# Mutating a minibinder against a ChrR-like cupin protein

The target is a bacterial ChrR-like cupin domain-containing protein.

Target sequence: MMLDRVGAEKARATSIVRYAPESYFPAHPHPGGEEILVLSGTFSEGDRHYPAGWYLRNPPGSSHQPSSAEGAVIFVKLQQMPDGEQRSVRIDTRDLANWHRQGAREVCPLFAAAGEQVSLQRLAAGERILDESSEGAEILVMSGAVMLEGKLYERGSWLRLPACEPATPHAGDQGATVYLKTGHLSDVAVAV

Starting minibinder: RDVSDEEVEAYVGRLAANASSTDPDSRVRPRRLDRGRVELDVDGARYLLEVTILRSAGSSRPIIAVKIEEIASDNPNHPEPAEIPLFSVDDPRR

Backbone model:
Amino acid sequence: MMLDRVGAEKARATSIVRYAPESYFPAHPHPGGEEILVLSGTFSEGDRHYPAGWYLRNPPGSSHQPSSAEGAVIFVKLQQMPDGEQRSVRIDTRDLANWHRQGAREVCPLFAAAGEQVSLQRLAAGERILDESSEGAEILVMSGAVMLEGKLYERGSWLRLPACEPATPHAGDQGATVYLKTGHLSDVAVAV
Amino acid sequence: RDVSDEEVEAYVGRLAANASSTDPDSRVRPRRLDRGRVELDVDGARYLLEVTILRSAGSSRPIIAVKIEEIASDNPNHPEPAEIPLFSVDDPRR
Repeated sequence: MMLDRVGAEKARATSIVRYAPESYFPAHPHPGGEEILVLSGTFSEGDRHYPAGWYLRNPPGSSHQPSSAEGAVIFVKLQQMPDGEQRSVRIDTRDLANWHRQGAREVCPLFAAAGEQVSLQRLAAGERILDESSEGAEILVMSGAVMLEGKLYERGSWLRLPACEPATPHAGDQGATVYLKTGHLSDVAVAV
Repeated sequence: RDVSDEEVEAYVGRLAANASSTDPDSRVRPRRLDRGRVELDVDGARYLLEVTILRSAGSSRPIIAVKIEEIASDNPNHPEPAEIPLFSVDDPRR
């Protein structure tokens, strides 16, 4: 389990993790919180089972016991949360009730706080992903493709776009579905 | 905005170092294939990464873009999952 950073480690990490079939790990805490998007297979926490499309957020100091009987691939972000953030999230993003139209795109909101907005977004062909007010972004391409700087990024691609490097990614000719996080890469985050 | 082979090498080096710090018996073994393409062996699981790093002059942080494809995994009973670290910093605000 790449999430096995037990103890006092404070490293912020982003990873793709593959669980083999019949994997099992003992319960362990996440001192800085944990964000998981299940990309394939089934990720389990005790007797709860989350197939592909589930989004999970475990607050700082929480504990879980990860396993996967059939195997899984997950997108994971560790130690990304403020110490006081205690909200737990479990969202099935394959449930159409969790999606709504926003202009030309569809949006599945996942989390919102000061300095952090997280969603899945289904973009129309050629649609610009970020508006002018965006202060950096992190993008995982889940289907279709994203064009950036003349290069095409298909499913499985990951892009980190800091605020100090303004960029104009847009959906390819067939559109795109992406995980989108904004606000967390701002260089103007409070220093006081 | 320019692509830098040196920054790609630094990025891959940081990923390898981070993987080693989480499991001292585990190694991320990068093998550079050509400009921007790197093969990673992560505990017997093999991945092809196509890494692009773009930076304007004077910018404090680069754009990082990675395509990932799993080539093979021949360790079906491995007790620990295969991990591709994409980004890691010691500062939790980053």

All structures here are computed, and each mutation's effect is inferred from the modelled interface rather than measured.

1. What happens when the binder's Val66 goes to Phe and Asp90 to Met? Val66, in strand 4, pairs its backbone with target Trp158 and rests against it, while loop residue Asp90 only grazes target Ala11. The variant is expected to be a weaker binder, so the starting design remains the parent for the next round. Phe66 keeps both contacts, but binder Ile64 comes away from Trp158, perhaps because the ring crowds it. Met90 contributes little.

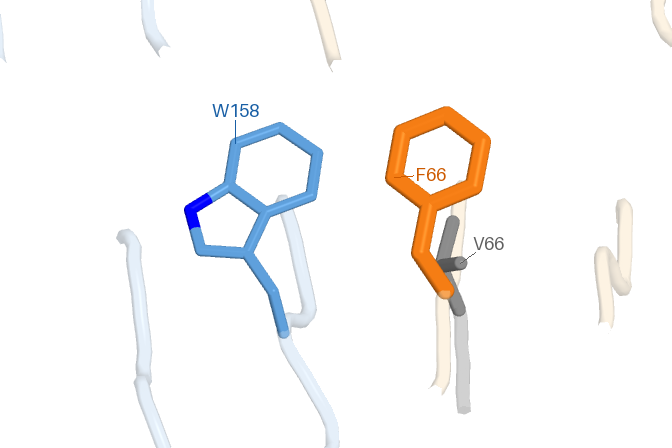
Val66 to Phe beside target Trp158, with the old side chain gray, the new one orange and target residues blue. Each close-up shows one of several predicted models, with close polar atoms joined by dashes; only those that persist from model to model count as bonds in the text.

2. How does the binder fare with Tyr47 to Phe and Ala82 to Val? Tyr47, in strand 3, brushes target Arg18, and Ala82, in strand 5, pairs with that arginine's backbone. A stronger binder is expected, and this becomes the parent. Val82 keeps the pairing, Phe47 makes no consistent contact, and binder Glu70 now lies against Arg18. Valine's preference for strands may help, though the two mutations cannot be separated.

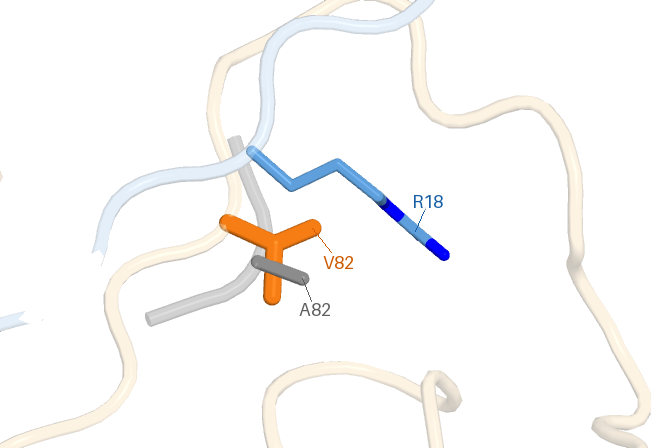
Ala82 to Val, with target Arg18.

3. What follows from Ile84 to Tyr and Leu86 to Lys, both in binder strand 5? Ile84 pairs with and leans on target Ile16, while Leu86 pairs with target Thr14 and contacts Thr14, Ser15, Ile16 and Trp158. The result is expected to bind more weakly, and the parent stays. The binder moves, and both positions lose their pairing. Tyr84 reaches target Val73 and Gly156, and Lys86 turns toward target Leu3, suggesting that bulk or charge unseats this strand.

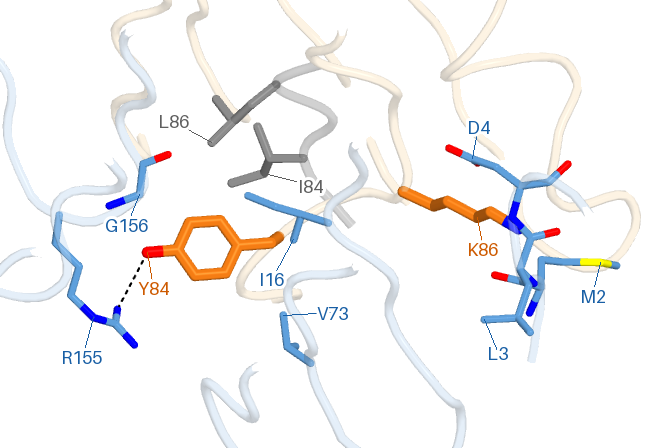
Leu86 to Lys and Ile84 to Tyr, with the old binder overlaid on the new pose, near target Leu3, Ile16, Val73 and Gly156.

4. What about Ile84 to Arg with Ser88 to Ala? In binder strand 5, Ile84 holds target Ile16, and Ser88 skims target Arg12 and Ala13. This too is expected to be a weaker binder and is dropped. The binder repositions, leaving Arg84 just brushing target Arg155 and Ala88 paired with target Leu39. A charged side chain probably suits the hydrophobic Ile16 poorly.

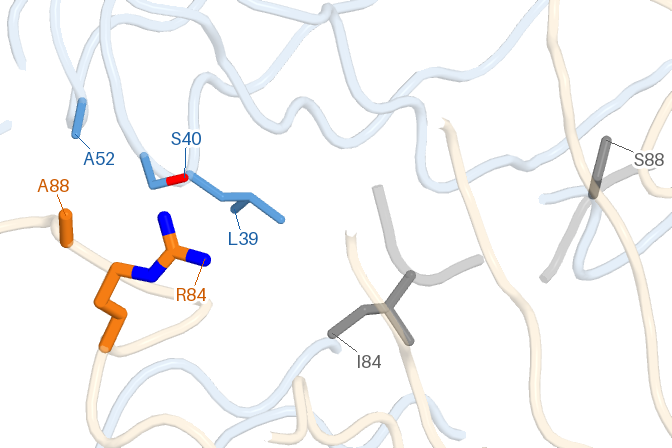
Ser88 to Ala and Ile84 to Arg, with the old binder overlaid on the new pose, and target Leu39, Ser40 and Ala52.

5. What do Ala65 to Ile and Phe87 to Tyr do? Binder Ala65, in strand 4, sits against target Tyr153 and Leu159. Binder Phe87, in strand 5, pairs with target Thr14 and lies on Trp158 and Arg160. The pair is expected to give a stronger binder, and both mutations enter the parent. Those contacts persist, and Tyr87 adds a hydrogen bond to Arg160. That bond, fuller hydrophobic packing by Ile65, or both could explain the gain.

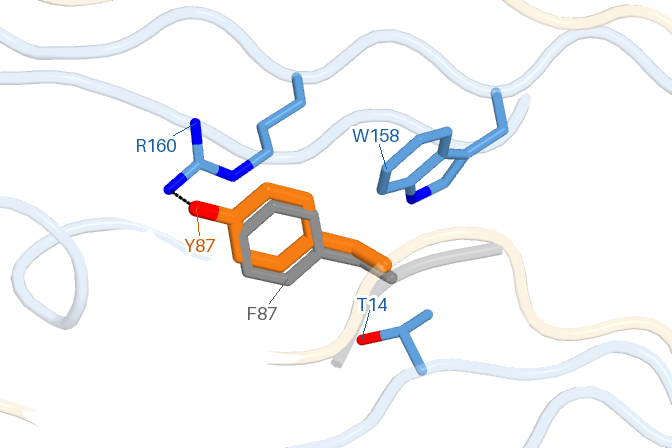
Phe87 to Tyr, with target Thr14, Trp158 and Arg160.

6. How do Ala45 to Glu and Ser56 to Arg play out? Binder Ala45, in strand 3, hardly reaches target Arg18, and the binder's loop residue Ser56 hydrogen bonds to target Glu165. A weaker binder is expected, so neither is kept. Glu45 forms a salt bridge with Arg18, and Arg56 with target Glu149 and Glu165. However, binder Arg1 loses contacts with target Glu149 and Pro166, so the new bonds may partly just replace old ones.

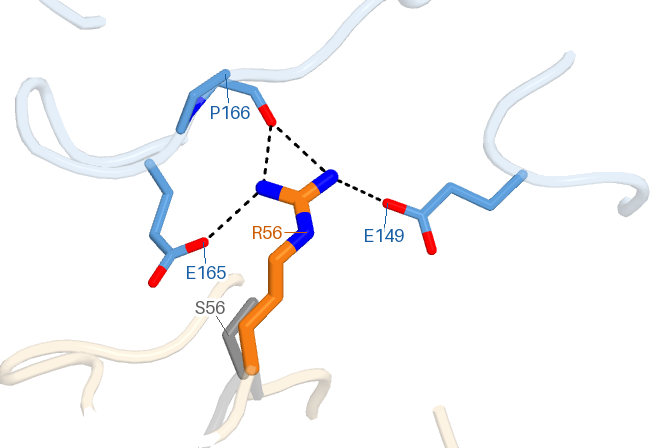
Ser56 to Arg, with target Glu149, Glu165 and Pro166.

7. What comes of Ile84 to Ala and Leu86 to Arg in binder strand 5? These positions pair with target Ile16 and Thr14 respectively, and Leu86 also nestles against Ile16 and Trp158. The variant is expected to be a much weaker binder and is discarded. The binder shifts, and neither new residue keeps hold of the target. Removing two branched hydrophobic side chains likely leaves the strand unanchored.

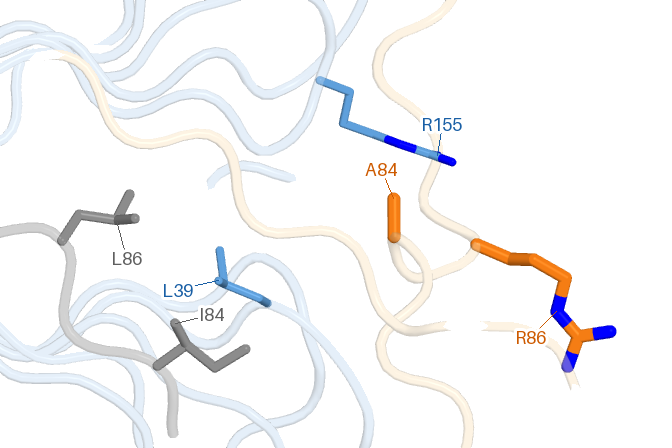
Leu86 to Arg and Ile84 to Ala, with the old binder overlaid on the new pose, and target Leu39 and Arg155.

8. What is the effect of Arg1 to Phe and Ile68 to Tyr? The binder's terminal Arg1 makes salt bridges with target Glu149 and Glu165. Its Ile68, in strand 4, touches target Ile16 and pairs with Gly156. Expected binding is about the same, and the parent stands. Phe1 lies against both glutamates, and Tyr68 preserves isoleucine's contacts, suggesting that the terminal salt bridges are dispensable.

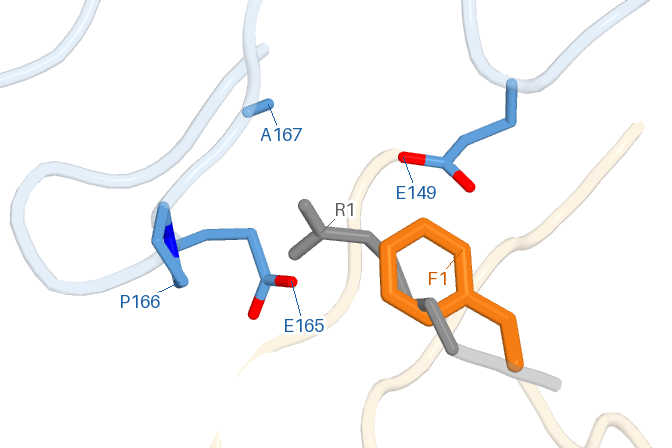
Arg1 to Phe, with target Glu149, Glu165, Pro166 and Ala167.

9. What if the binder combines Ser56 to Arg with Ile68 to Tyr? The loop serine hydrogen bonds to target Glu165, and the strand isoleucine meets target Ile16 and Gly156. Little change in binding is expected, so the parent is retained. Arg56 forms a salt bridge with Glu165, and Tyr68 again keeps its contacts. Arg56 thus seems tolerable, which hints that Glu45 contributed to the loss in round 6.

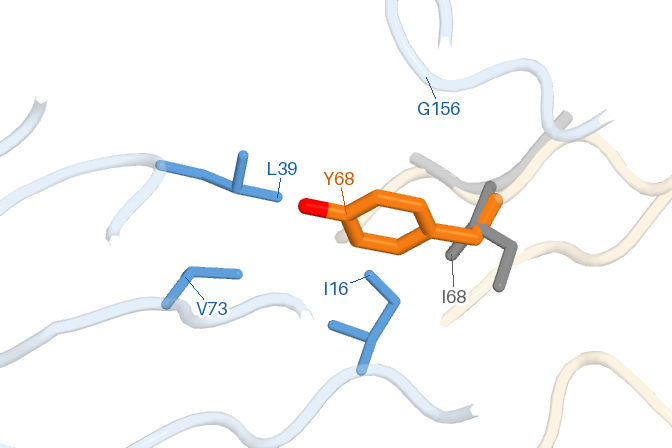
Ile68 to Tyr, with target Ile16, Leu39, Val73 and Gly156.

10. Where do Arg61 to Asn and Ile64 to Met lead? Binder Arg61, in a loop, rests on target Pro162 and Cys164. Binder Ile64, in strand 4, touches target Trp158 and pairs with Arg160. The variant is expected to bind about as well as the parent and is not adopted. Asn61 keeps Pro162 and hydrogen bonds to the backbone of target Val188. Met64 loses Trp158 but stays paired, which may be what matters here.

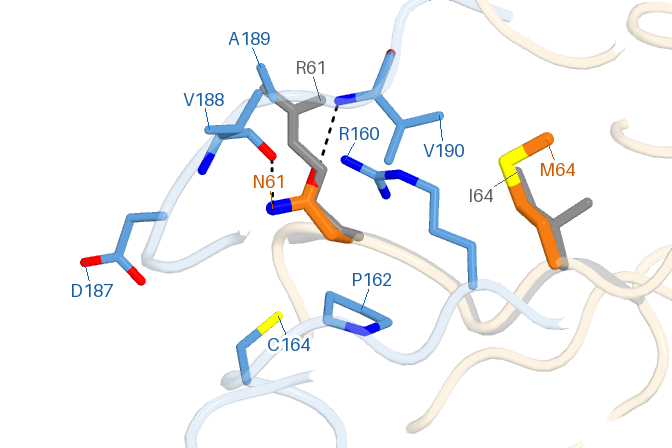
Arg61 to Asn and Ile64 to Met, with target Arg160, Pro162, Cys164 and Val188.

11. How does the binder respond to Ile68 to Asn and Asp90 to His? Ile68 joins strand 4 to target Ile16 and Gly156, whereas loop residue Asp90 grazes target Ala11. It is expected to be a weaker binder, and the parent stays. Asn68 all but loses both partners, and His90 merely skims target Glu9. Since tyrosine is tolerated, position 68 probably needs a sizeable hydrophobic surface.

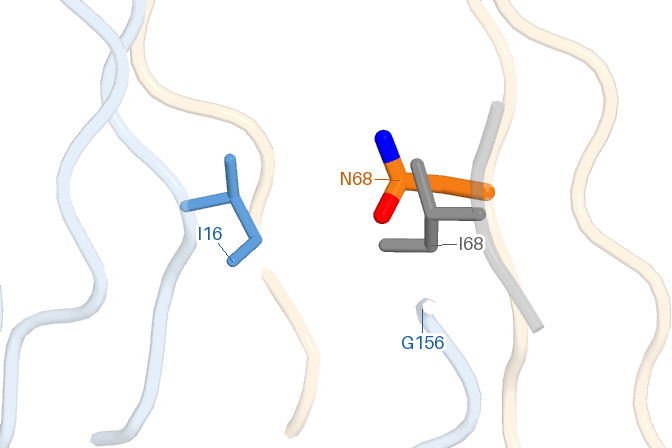
Ile68 to Asn, with target Ile16 and Gly156.

12. What results from Phe47 to Tyr and Glu70 to Leu? In the current parent, these residues of binder strands 3 and 4 both lie against target Arg18, and Glu70 forms a salt bridge with it. Weaker binding is expected, so both mutations are dropped. Tyr47 hydrogen bonds to Arg18, but Leu70 leaves the target. The new bond apparently cannot replace the charge pair.

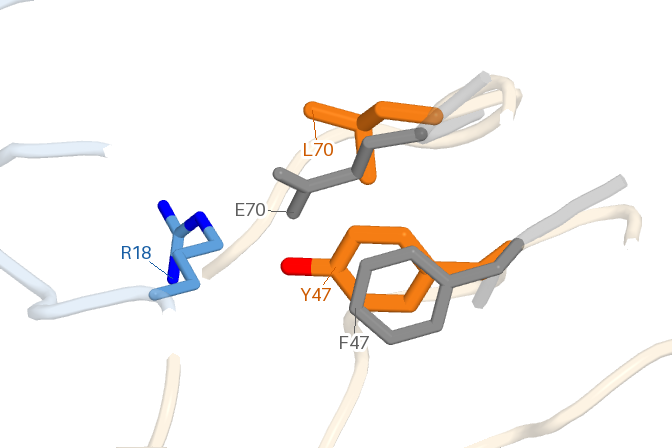
Phe47 to Tyr and Glu70 to Leu, with target Arg18.

13. What do Val66 to Ile and Tyr87 to Phe bring? Both binder strand residues contact target Trp158, and Tyr87 hydrogen bonds to target Arg160. The expected result is a weaker binder, leaving the parent in place. Both still touch Trp158, but the hydrogen bond disappears and the binder shifts. The missing hydroxyl, extra bulk at position 66, or both may be responsible.

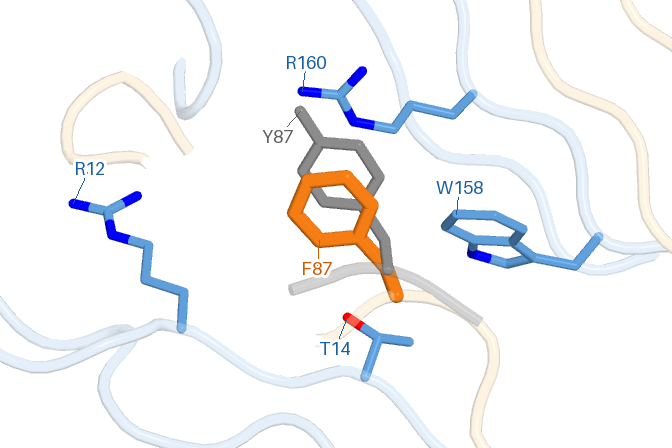
Tyr87 to Phe, with target Arg12, Thr14, Trp158 and Arg160.

14. What happens with Ile63 to Ser and Lys67 to Ser in binder strand 4? Ile63 lies against target Leu161 and Glu165. Lys67 forms a salt bridge with target Glu154 and touches Gly156 and Ser157. This variant is expected to be a weaker binder and is set aside. Ser63 hydrogen bonds to Glu165 and Ser67 to Ser157, probably too little to repay the lost packing and salt bridge.

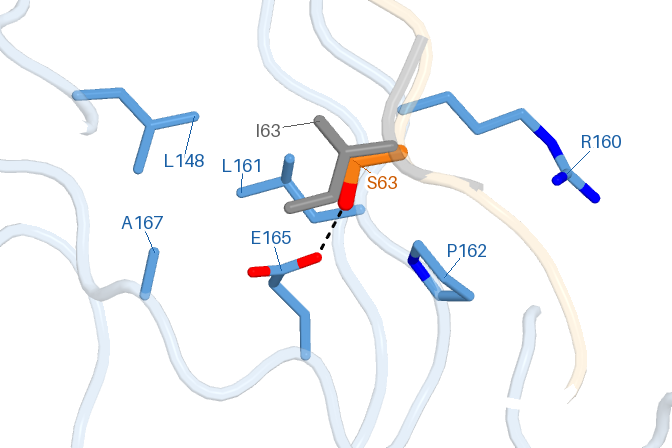
Ile63 to Ser, with target Leu148, Leu161 and Glu165.

15. How do Ile84 to Trp and Pro85 to Ser affect binder strand 5? Ile84 pairs with target Ile16, and Pro85 brushes target Thr14 and Ser15. A much weaker binder is expected, and the parent is kept. Trp84 stays paired and adds packing against target Ile16 and Arg18, while Ser85 remains peripheral. These contacts do not explain the drop, although the large ring or the loss of proline's rigidity might disturb the strand.

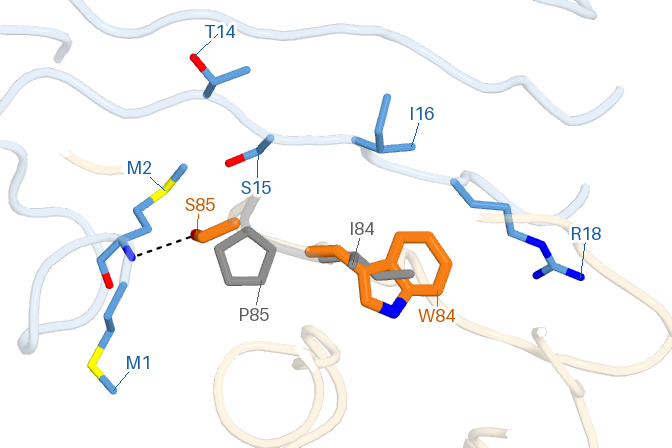
Ile84 to Trp and Pro85 to Ser, with target Thr14, Ser15, Ile16 and Arg18.

16. What follows Glu70 to Arg and Asp90 to Asn? Binder Glu70, in strand 4, makes the salt bridge to target Arg18, and loop residue Asp90 skims target Ala11. The design is expected to bind more weakly and is not carried forward. The binder moves and Arg70 loses touch with the target, plausibly repelled by Arg18. Asn90 sits as lightly on Ala11 as aspartate does.

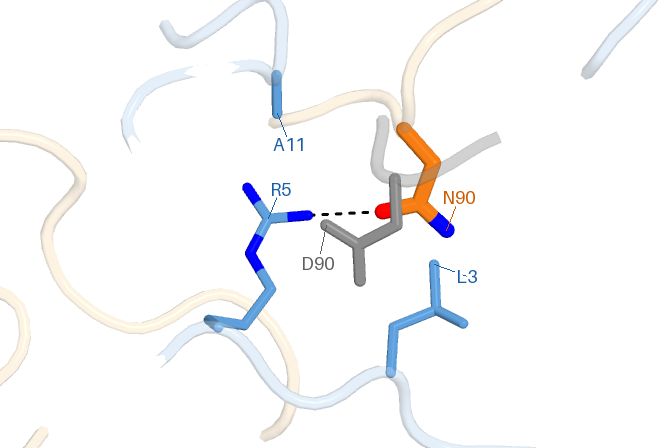
Asp90 to Asn, with target Leu3, Arg5 and Ala11.

17. What about Lys67 to Arg with Ile84 to Arg? In binder strand 4, Lys67 forms a salt bridge with target Glu154, and in strand 5, Ile84 pairs with target Ile16. The variant is expected to be a much weaker binder, so the parent remains. Arg67 keeps the salt bridge, but the binder shifts and Arg84 pairs with target Arg18 instead. Together with round 4, this points to Arg84 as the likelier cause.

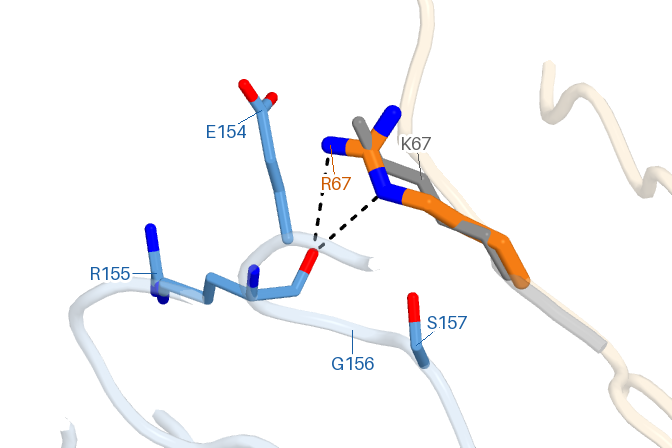
Lys67 to Arg, with target Glu154, Arg155, Gly156 and Ser157.

18. How does the binder do with Ile84 to Leu and Asp90 to Asn? Ile84 pairs strand 5 with target Ile16, and loop residue Asp90 grazes target Ala11. Expected binding is essentially unchanged, and the parent stays. Both contacts survive, probably because leucine matches isoleucine in size and hydrophobicity. The apparent tolerance of Asn90 also points to Arg70 as the problem in round 16.

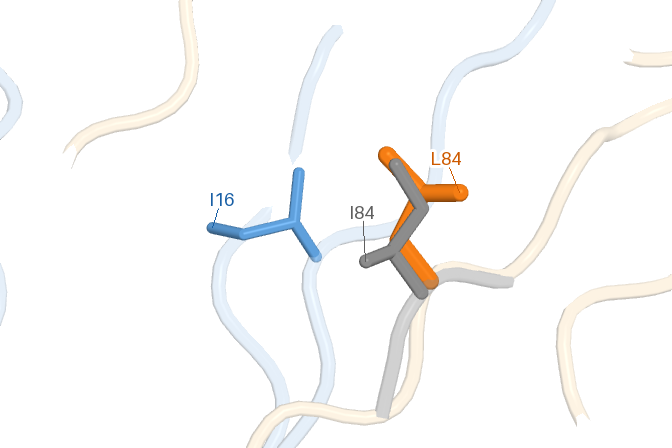
Ile84 to Leu, with target Ile16.

The best design overall comes from round 5. It carries Tyr47 to Phe, Ala65 to Ile, Ala82 to Val and Phe87 to Tyr, and is expected to be a stronger binder than the starting design.

Final sequence: RDVSDEEVEAYVGRLAANASSTDPDSRVRPRRLDRGRVELDVDGARFLLEVTILRSAGSSRPIIIVKIEEIASDNPNHPEPVEIPLYSVDDPRR

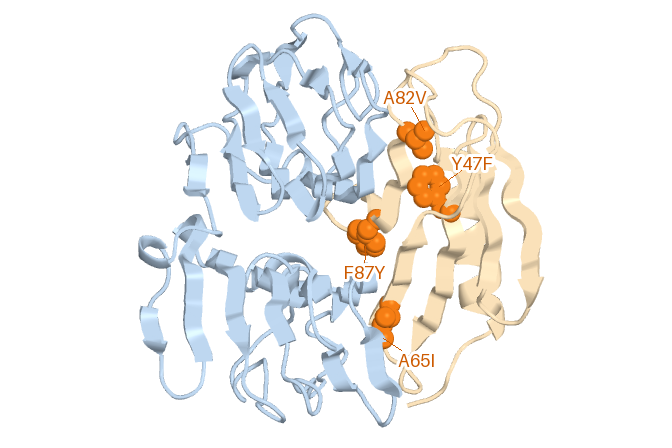
The final complex, with the target pale blue, the binder pale orange and side chains that differ from the start as orange spheres.

The predictions favor a binder that pairs backbones with two stretches of the target: strand 4 along Gly156 to Arg160, and strand 5 along Arg12 to Arg18. On the binder, they favor branched hydrophobic residues at 63, 65, 82 and 86, valine at 66, isoleucine or tyrosine at 68, and isoleucine or leucine at 84. Among polar contacts, they favor binder Glu70 facing target Arg18, a positive residue at binder 67 facing target Glu154, and binder Tyr87 reaching target Arg160. Binder positions 1, 61 and 64 look more forgiving.

Because the mutations come in pairs, these preferences remain inferences. The predictions argue against positive charge at binder positions 70, 84 and 86, large or small replacements at 84, extra bulk at 66, and small polar residues at 63 and 68. Keeping the paired strands seated appears to matter more than adding salt bridges around them.